# Substitutions in a minibinder against a bacterial BLUF domain-containing protein

The target was a bacterial BLUF domain-containing protein.

Target sequence: MHSYTDTSRLRGRAVLYRLIYAAETVGSTGASTLSLAQILGAATVNNRRDNITSAVMFHDGWCLQGIEGSRQDVDRLMRRIRDDRRLNNIRIVSDKPVAERRFPEPMGLCDDPCAMMKAIGLTNMAQITAYHADRIVELKQAA

Starting binder sequence: MSKKKKKIKKKIKEYKKAIKSIKKQLKELEKSNPDDIDTKDAIKFLKKLLKIAKRELKSLEKELQ

Folding the sequences together gives this model.
């Protein structure tokens, strides 16, 4: 039996949250999405320092991002995201405590958004639900 | 020139501009502190984005032909 005290202290630290939001990119095309993706990639280079793991998907003028970290760190990052005028109609799809991280990287990028949308049975990201988001988290982990 | 061809040409121009910007940022990150783990993560993300952008540009150029 390993030291239960070490496991309990890790579990008794900050509660881990996973927040998933969907937003529209302001602009006309996939190129505006690429500009936003570049900004998000650069703006989140400090995610490892802030103990944040995340994954992002861009599809047809939409951004879907999952963010994992403490309540304070997630809220701080979301404040910055909400202040970004390149994003519109930001909607929290889910925000809940979780037992473990599912994103292995500080900022992962989905490289086949069309395949992911088909796998979860969604044609328009505006209709995404917490159920779809949970499916994406499961599929991203298995890939 | 048809409205479809004008729209495709506009997208091509925008993708070329985005690719150029991504390449510039990659060059700057690779010169800064390549051993820094946050810099490595940013480079990995941008290289993946560049690959996606190049794939989409190629598809758009084929559509114009």
């Amino acid at each position: 039996m390993h030291s239960y005290t070490d496991t309990s202290r890790l579990r008794g630290r900050a509660v881990l949250y996973r927040l998933i939001y969907a937003a529209e990119t302001v602009g006309s095309t996939g190129a505006s999405t690429l500009s936003l993706a570049q900004i998000l990639g650069a703006a989140t280079v400090n995610n490892r320092r802030d103990n944040i793991t995340s994954a992002v998907m861009f599809h047809d003028g939409w951004c879907l991002q999952g963010i994992e970290g403490s309540r304070q760190d997630v809220d701080r990052l979301m404040r910055r995201i909400r202040d970004d005028r390149r994003l519109n109609n930001i909607r929290i799809v889910s925000d809940k405590p979780v037992a473990e991280r599912r994103f292995p990287e500080p900022m992962g990028l989905c490289d086949d958004p069309c395949a992911m949308m088909k796998a979860i049975g969604l044609t328009n990201m505006a209709q995404i639900t917490a159920y779809h988001a949970d499916r994406i988290v499961e599929l991203k982990q298995a890939a | 020139m048809s409205k479809k061809k004008k729209k495709i040409k506009k997208k091509i121009k925008e993708y070329k501009k985005a690719i150029k910007s991504i390449k510039k940022q990659l060059k700057e990150l690779e010169k800064s502190n390549p051993d820094d783990i946050d810099t490595k993560d940013a480079i990995k993300f941008l290289k993946k984005l560049l690959k996606i952008a190049k794939r989409e540009l190629k598809s758009l150029e084929k559509e114009l032909q």

All structures and binding outcomes here were predicted by computation, and none came from an assay.

## 1. S21T, D41M and F45I

Binder S21, in helix 1, hydrogen-bonded to target Q38. In helix 2, D41 formed a salt bridge with target R48, and F45 lay against target G41, V56 and M107–L109. When all three substitutions were applied, predicted binding went down. No reliable pose emerged, possibly because a charge pair and a broad aromatic surface were removed together.

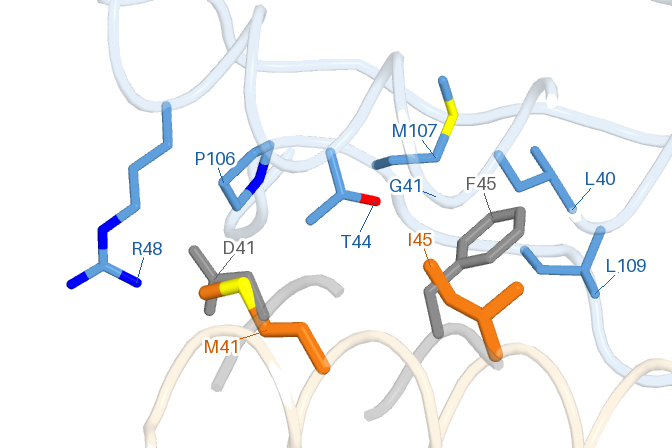
F45I and D41M near target G41, R48 and M107, with old side chains gray, new ones orange and target residues blue. Throughout, dashed lines are the polar contacts of just the one model drawn; the description keeps to bonds found in a majority of the models.

## 2. K4R, Q25R and K48S

Binder K4 had no stable contact, Q25 hydrogen-bonded to target Q38, and K48 touched target L109 and D111. With these substitutions, modelled binding stayed put. Neither arginine engaged the target and S48 kept only target L109, suggesting that the lost contacts contributed little in this pose.

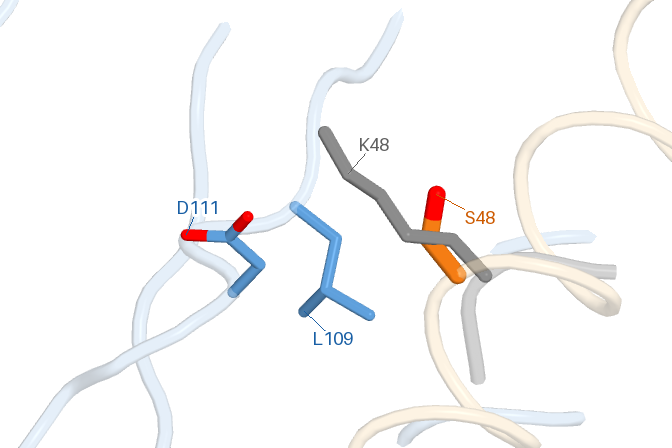
K48S beside target L109 and D111.

## 3. D38N

Binder D38, early in helix 2, rested on target V45. The mutant was classified as neutral for predicted affinity. N38 retained that contact, which apparently needed no negative charge.

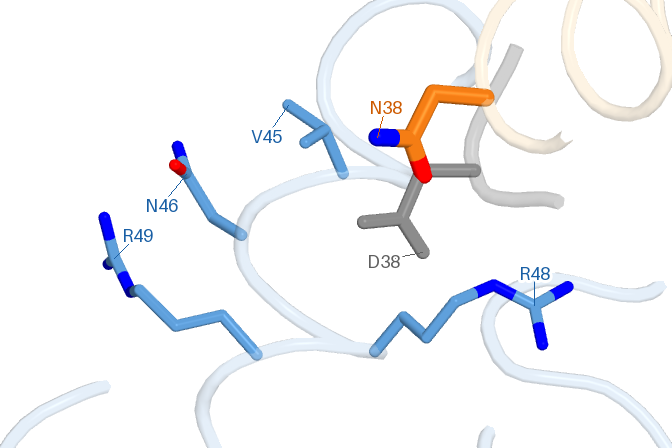
D38N near target V45, R48 and R49.

## 4. K4E, Q25I and D36E

Of these binder residues, only Q25 engaged the target, at Q38; K4 and the loop residue D36 made no lasting contact. The modelled interaction lost strength against the running best, and its pose was uncertain. Isoleucine cannot form glutamine's side-chain hydrogen bond, but mutant 2 had tolerated that loss, so the cause remained unclear.

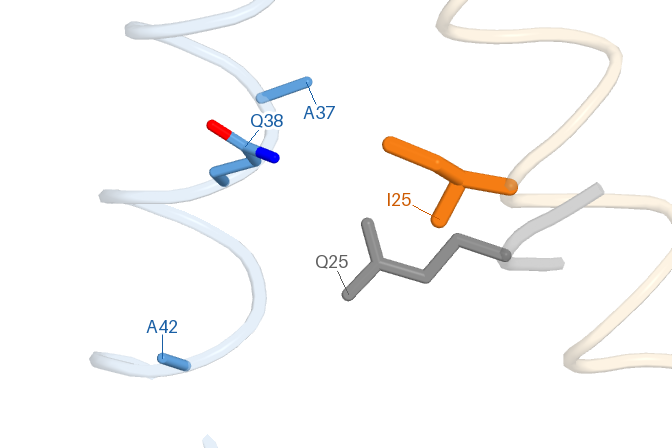
Q25I near target A37, Q38 and A42.

## 5. F45W and I52L

In binder helix 2, F45 covered target G41, V56 and M107–L109, while I52 touched target L109 and D111. Checked in silico, the pair looked like a downgrade. The mutant could not be placed reliably. The larger indole may have crowded the site, although leucine's different branching could also have mattered.

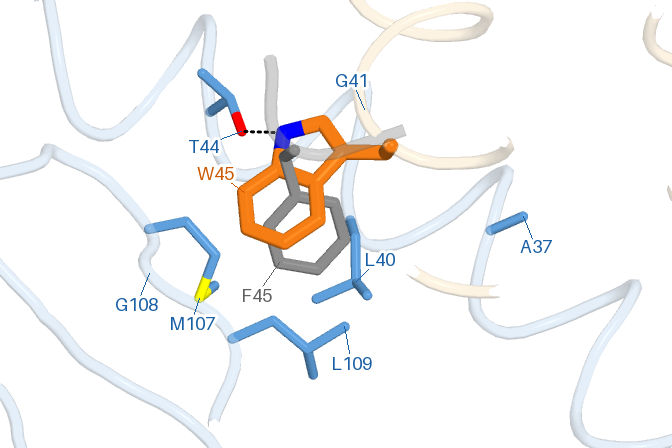
F45W among target L40, G41, M107 and L109.

## 6. A53F

Binder A53, in helix 2, touched target L34. When phenylalanine replaced it, predicted binding stayed flat. F53 found no consistent partner, and the pose shifted, separating binder Y15 from target G30 and A31 and binder L49 from target A37. The ring seemed to be accommodated without adding useful packing.

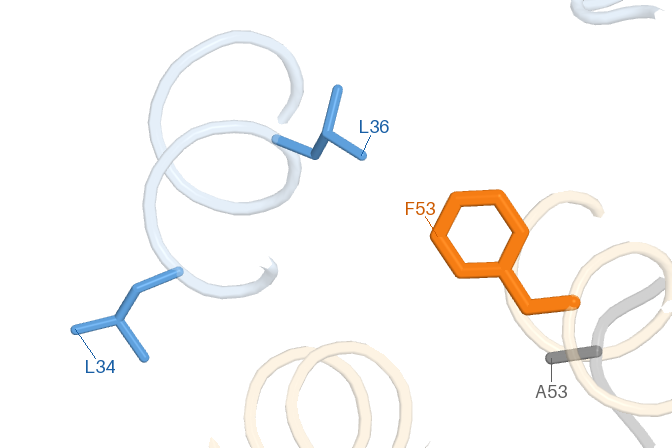
A53F near target L34 and L36.

## 7. D38Y

Binder D38 sat against target V45. With tyrosine there, computed binding held steady. Y38 reached target R48 as well as V45, but the position appeared tolerant of changes in both size and charge.

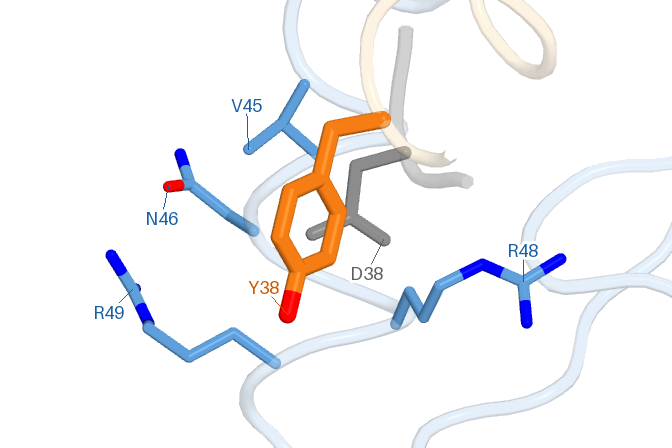
D38Y beside target V45 and R48.

## 8. E14G and L49P

Binder E14 touched target A31 from helix 1, and L49 nestled among target L34, A37, Q38 and L109 from helix 2. The prediction classed this mutant as affinity-reducing. No dependable pose was obtained. Glycine and proline both tend to destabilize helices, and losing leucine's nonpolar packing may have added to the cost.

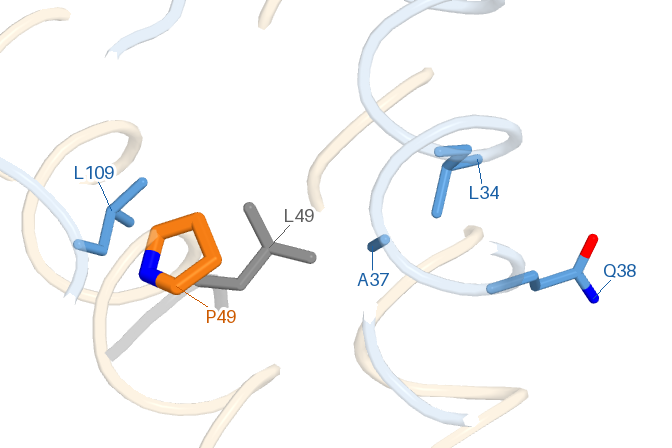
L49P among target L34, A37, Q38 and L109.

## 9. Y15W, A18H and I37E

Binder Y15 contacted target G30, A31 and L34, A18 also met target L34, and I37 leaned on target R48. The computed interaction was weaker than that of the running best. Its geometry was unresolved; crowding by the two enlarged helix 1 side chains was one possible cause.

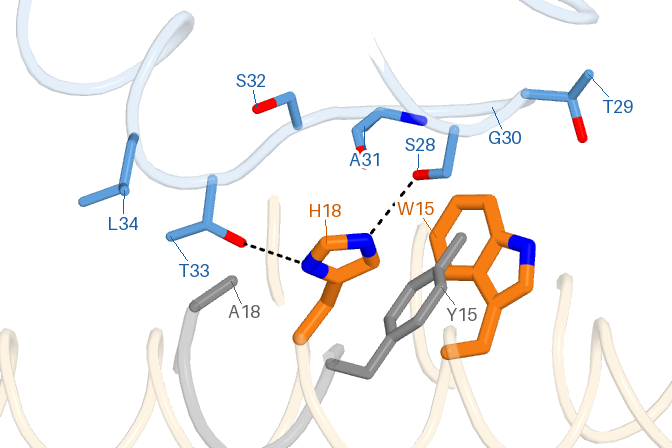
A18H and Y15W near target G30, A31 and L34.

## 10. K3E, L46Y and A53F

In the starting design, still the running best, K3 had no stable contact, L46 touched target Q38, and A53 touched target L34. In silico, the combination looked like an upgrade, and it became the running best.

The pose shifted, placing Y46 on target G41 and F53 on target T33 and F58, while E3 remained unengaged. Binder K11 and E14 gained target V26, I37 left target R48, and Y15 exchanged target G30 and A31 for a hydrogen bond to the target G61 backbone. Because A53F alone had been neutral, the two rings may have cooperated in reseating the binder, although a role for K3E was not excluded.

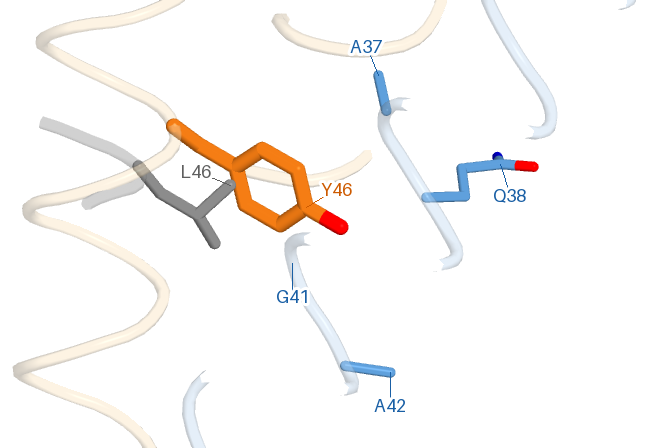
L46Y near target A37, Q38 and G41.

## 11. F53L and R55V

Binder F53 lay against target T33 and F58, and R55 hydrogen-bonded to the target D111 backbone. Once both were replaced, predicted binding fell, with no trustworthy pose. Leucine offers no aromatic face and valine no side-chain hydrogen-bond donor, so either loss could have been responsible.

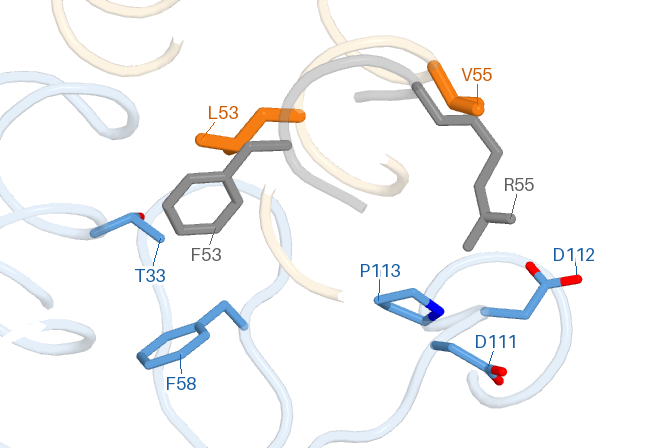
F53L and R55V near target T33, F58 and D111.

## 12. S21Q and D38N

Binder S21 now touched target L34 and hydrogen-bonded to target Q38, while D38 touched target V45 and formed a salt bridge with target R48. Making both substitutions raised modelled binding, and both were carried forward.

Q21 and N38 kept only the packing contacts. Binder Y15 gained target T33, and F45 lost target V56. These changes did not readily explain the gain. The neutral mutant 3 hinted that S21Q mattered more, but that test preceded the shift in pose.

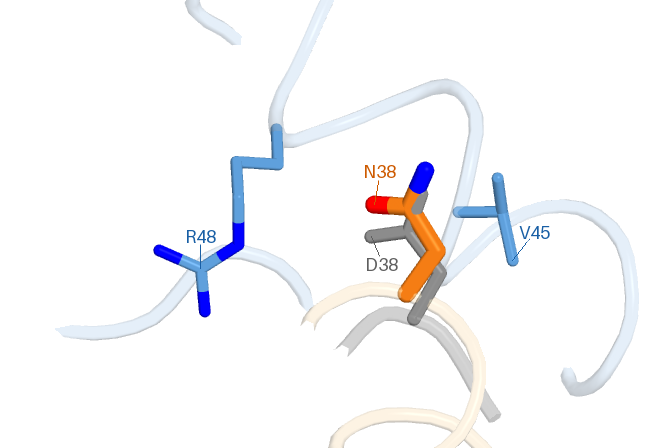
D38N beside target V45 and R48.

## 13. Q21S, N38D and Y46L

Binder Q21, N38 and Y46, which touched target L34, V45 and G41 respectively, reverted to their starting identities. The mutant was predicted to be affinity-reducing. The pose moved: S21 only grazed target L34, D38 kept target V45, and L46 met target A37. Binder K11 lost target V26 and D60, and Y15 lost target T33, suggesting that the replaced residues had collectively helped position helix 1.

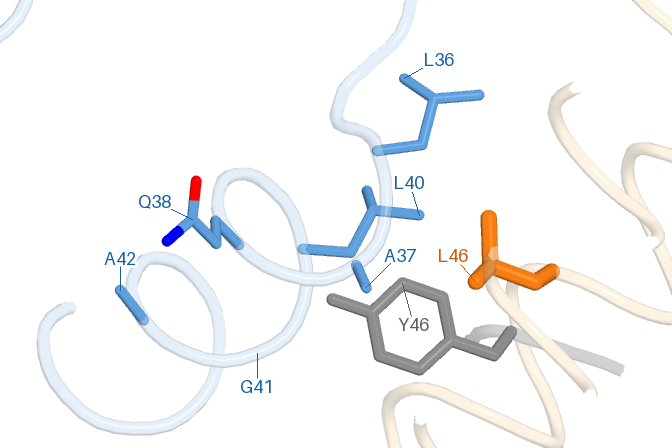
Y46L near target A37, Q38 and G41.

## 14. K10F, D41G and Y46E

Binder K10 touched target V26 and hydrogen-bonded to the target G27 backbone, D41 paired with target R48, and Y46 covered target G41. The predicted interaction lost much strength against the running best.

Binder F10 and G41 made no stable contacts, and E46 merely brushed target L34, A37 and Q38. Helix 1 packing also diminished. Losing two polar links while placing a charge beside largely nonpolar surface probably contributed, though the effects could not be separated.

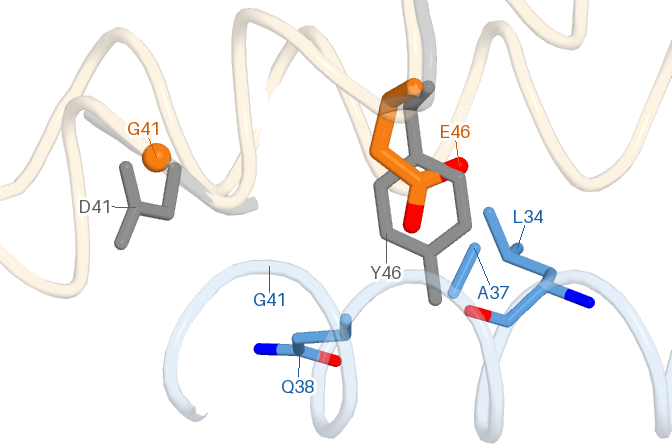
Y46E and D41G with target L34, A37, Q38 and G41, the old binder superimposed on the new pose.

## 15. E14P, I37S and K48R

Binder E14 touched target V26 and hydrogen-bonded to the target T33 backbone, and I37 again contacted target R48. K48 engaged target L109, including its backbone, and formed a salt bridge with target D111. The computational check indicated a downgrade.

P14 touched target V26 and G30 without the hydrogen bond, S37 disengaged, and binder R48 kept target L109 but lost the salt bridge. These losses, or helix distortion by proline, could have accounted for the decline.

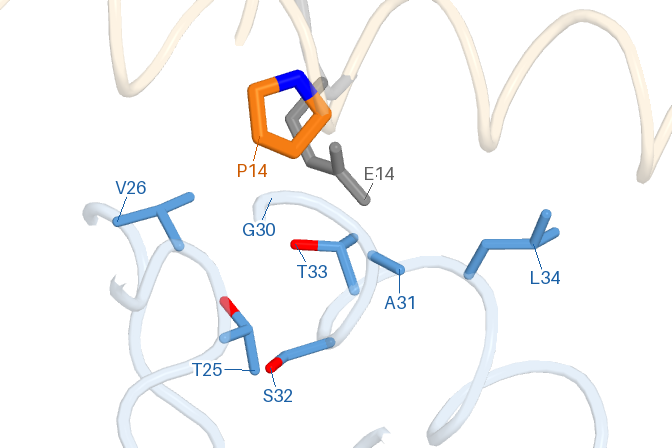
E14P near target V26, G30 and T33.

## 16. F45Y

Binder F45 sat among target L40, G41, M107 and L109. When tyrosine was introduced, predicted binding went up sharply, and the substitution was retained.

Y45 preserved that packing and added a hydrogen bond to the target A37 backbone, while binder Q25 regained its hydrogen bond to target Q38. The single added hydroxyl probably satisfied a backbone polar group without disturbing the ring's fit.

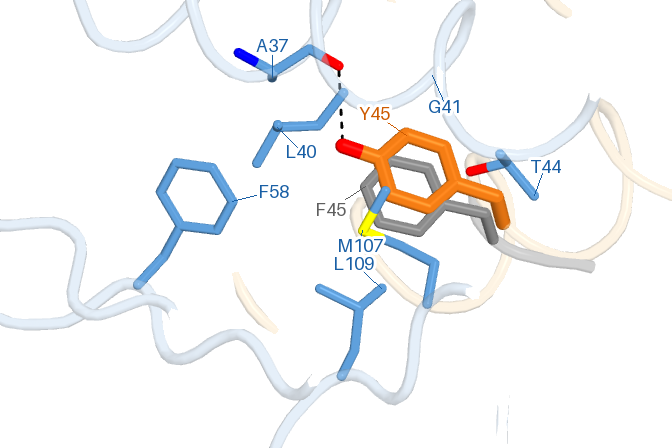
F45Y among target A37, L40, G41, M107 and L109.

## The final design and what the predictions favored

Mutant 16 was the best overall. It carried K3E, S21Q, D38N, F45Y, L46Y and A53F, and was predicted to bind far better than the starting design, through a confidently modelled interface.

Final sequence: MSEKKKKIKKKIKEYKKAIKQIKKQLKELEKSNPDDINTKDAIKYYKKLLKIFKRELKSLEKELQ

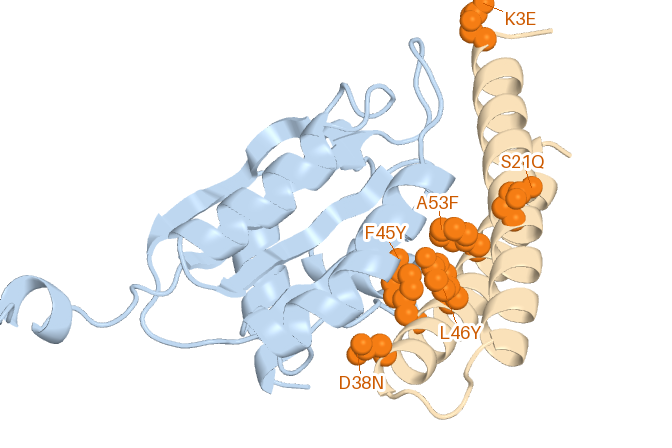
The final complex, with the target pale blue, the binder pale orange and side chains differing from the start as orange spheres.

The predictions most clearly favored tyrosine at binder position 45, combining nonpolar packing with a backbone hydrogen bond. Along helix 2, hydrophobic L49, I52 and F53 covered target A37, F58 and L109. Aromatics at 46 and 53 and glutamine at 21 were favored only within combinations, and Y46 had no steady contact in the final model.

Polar side chains surrounded this core. Binder K11, D41 and K48 complemented the charges of target D60, R48 and D111, while binder K10, E14, Y15, R55 and E56 hydrogen-bonded to the target backbone. Binder position 38 tolerated varied chemistry.

The predictions disfavored combinations that put proline or glycine into the helices, glutamate at binder position 46, isoleucine or tryptophan at 45, or leucine at 53, although none of these substitutions was tested alone.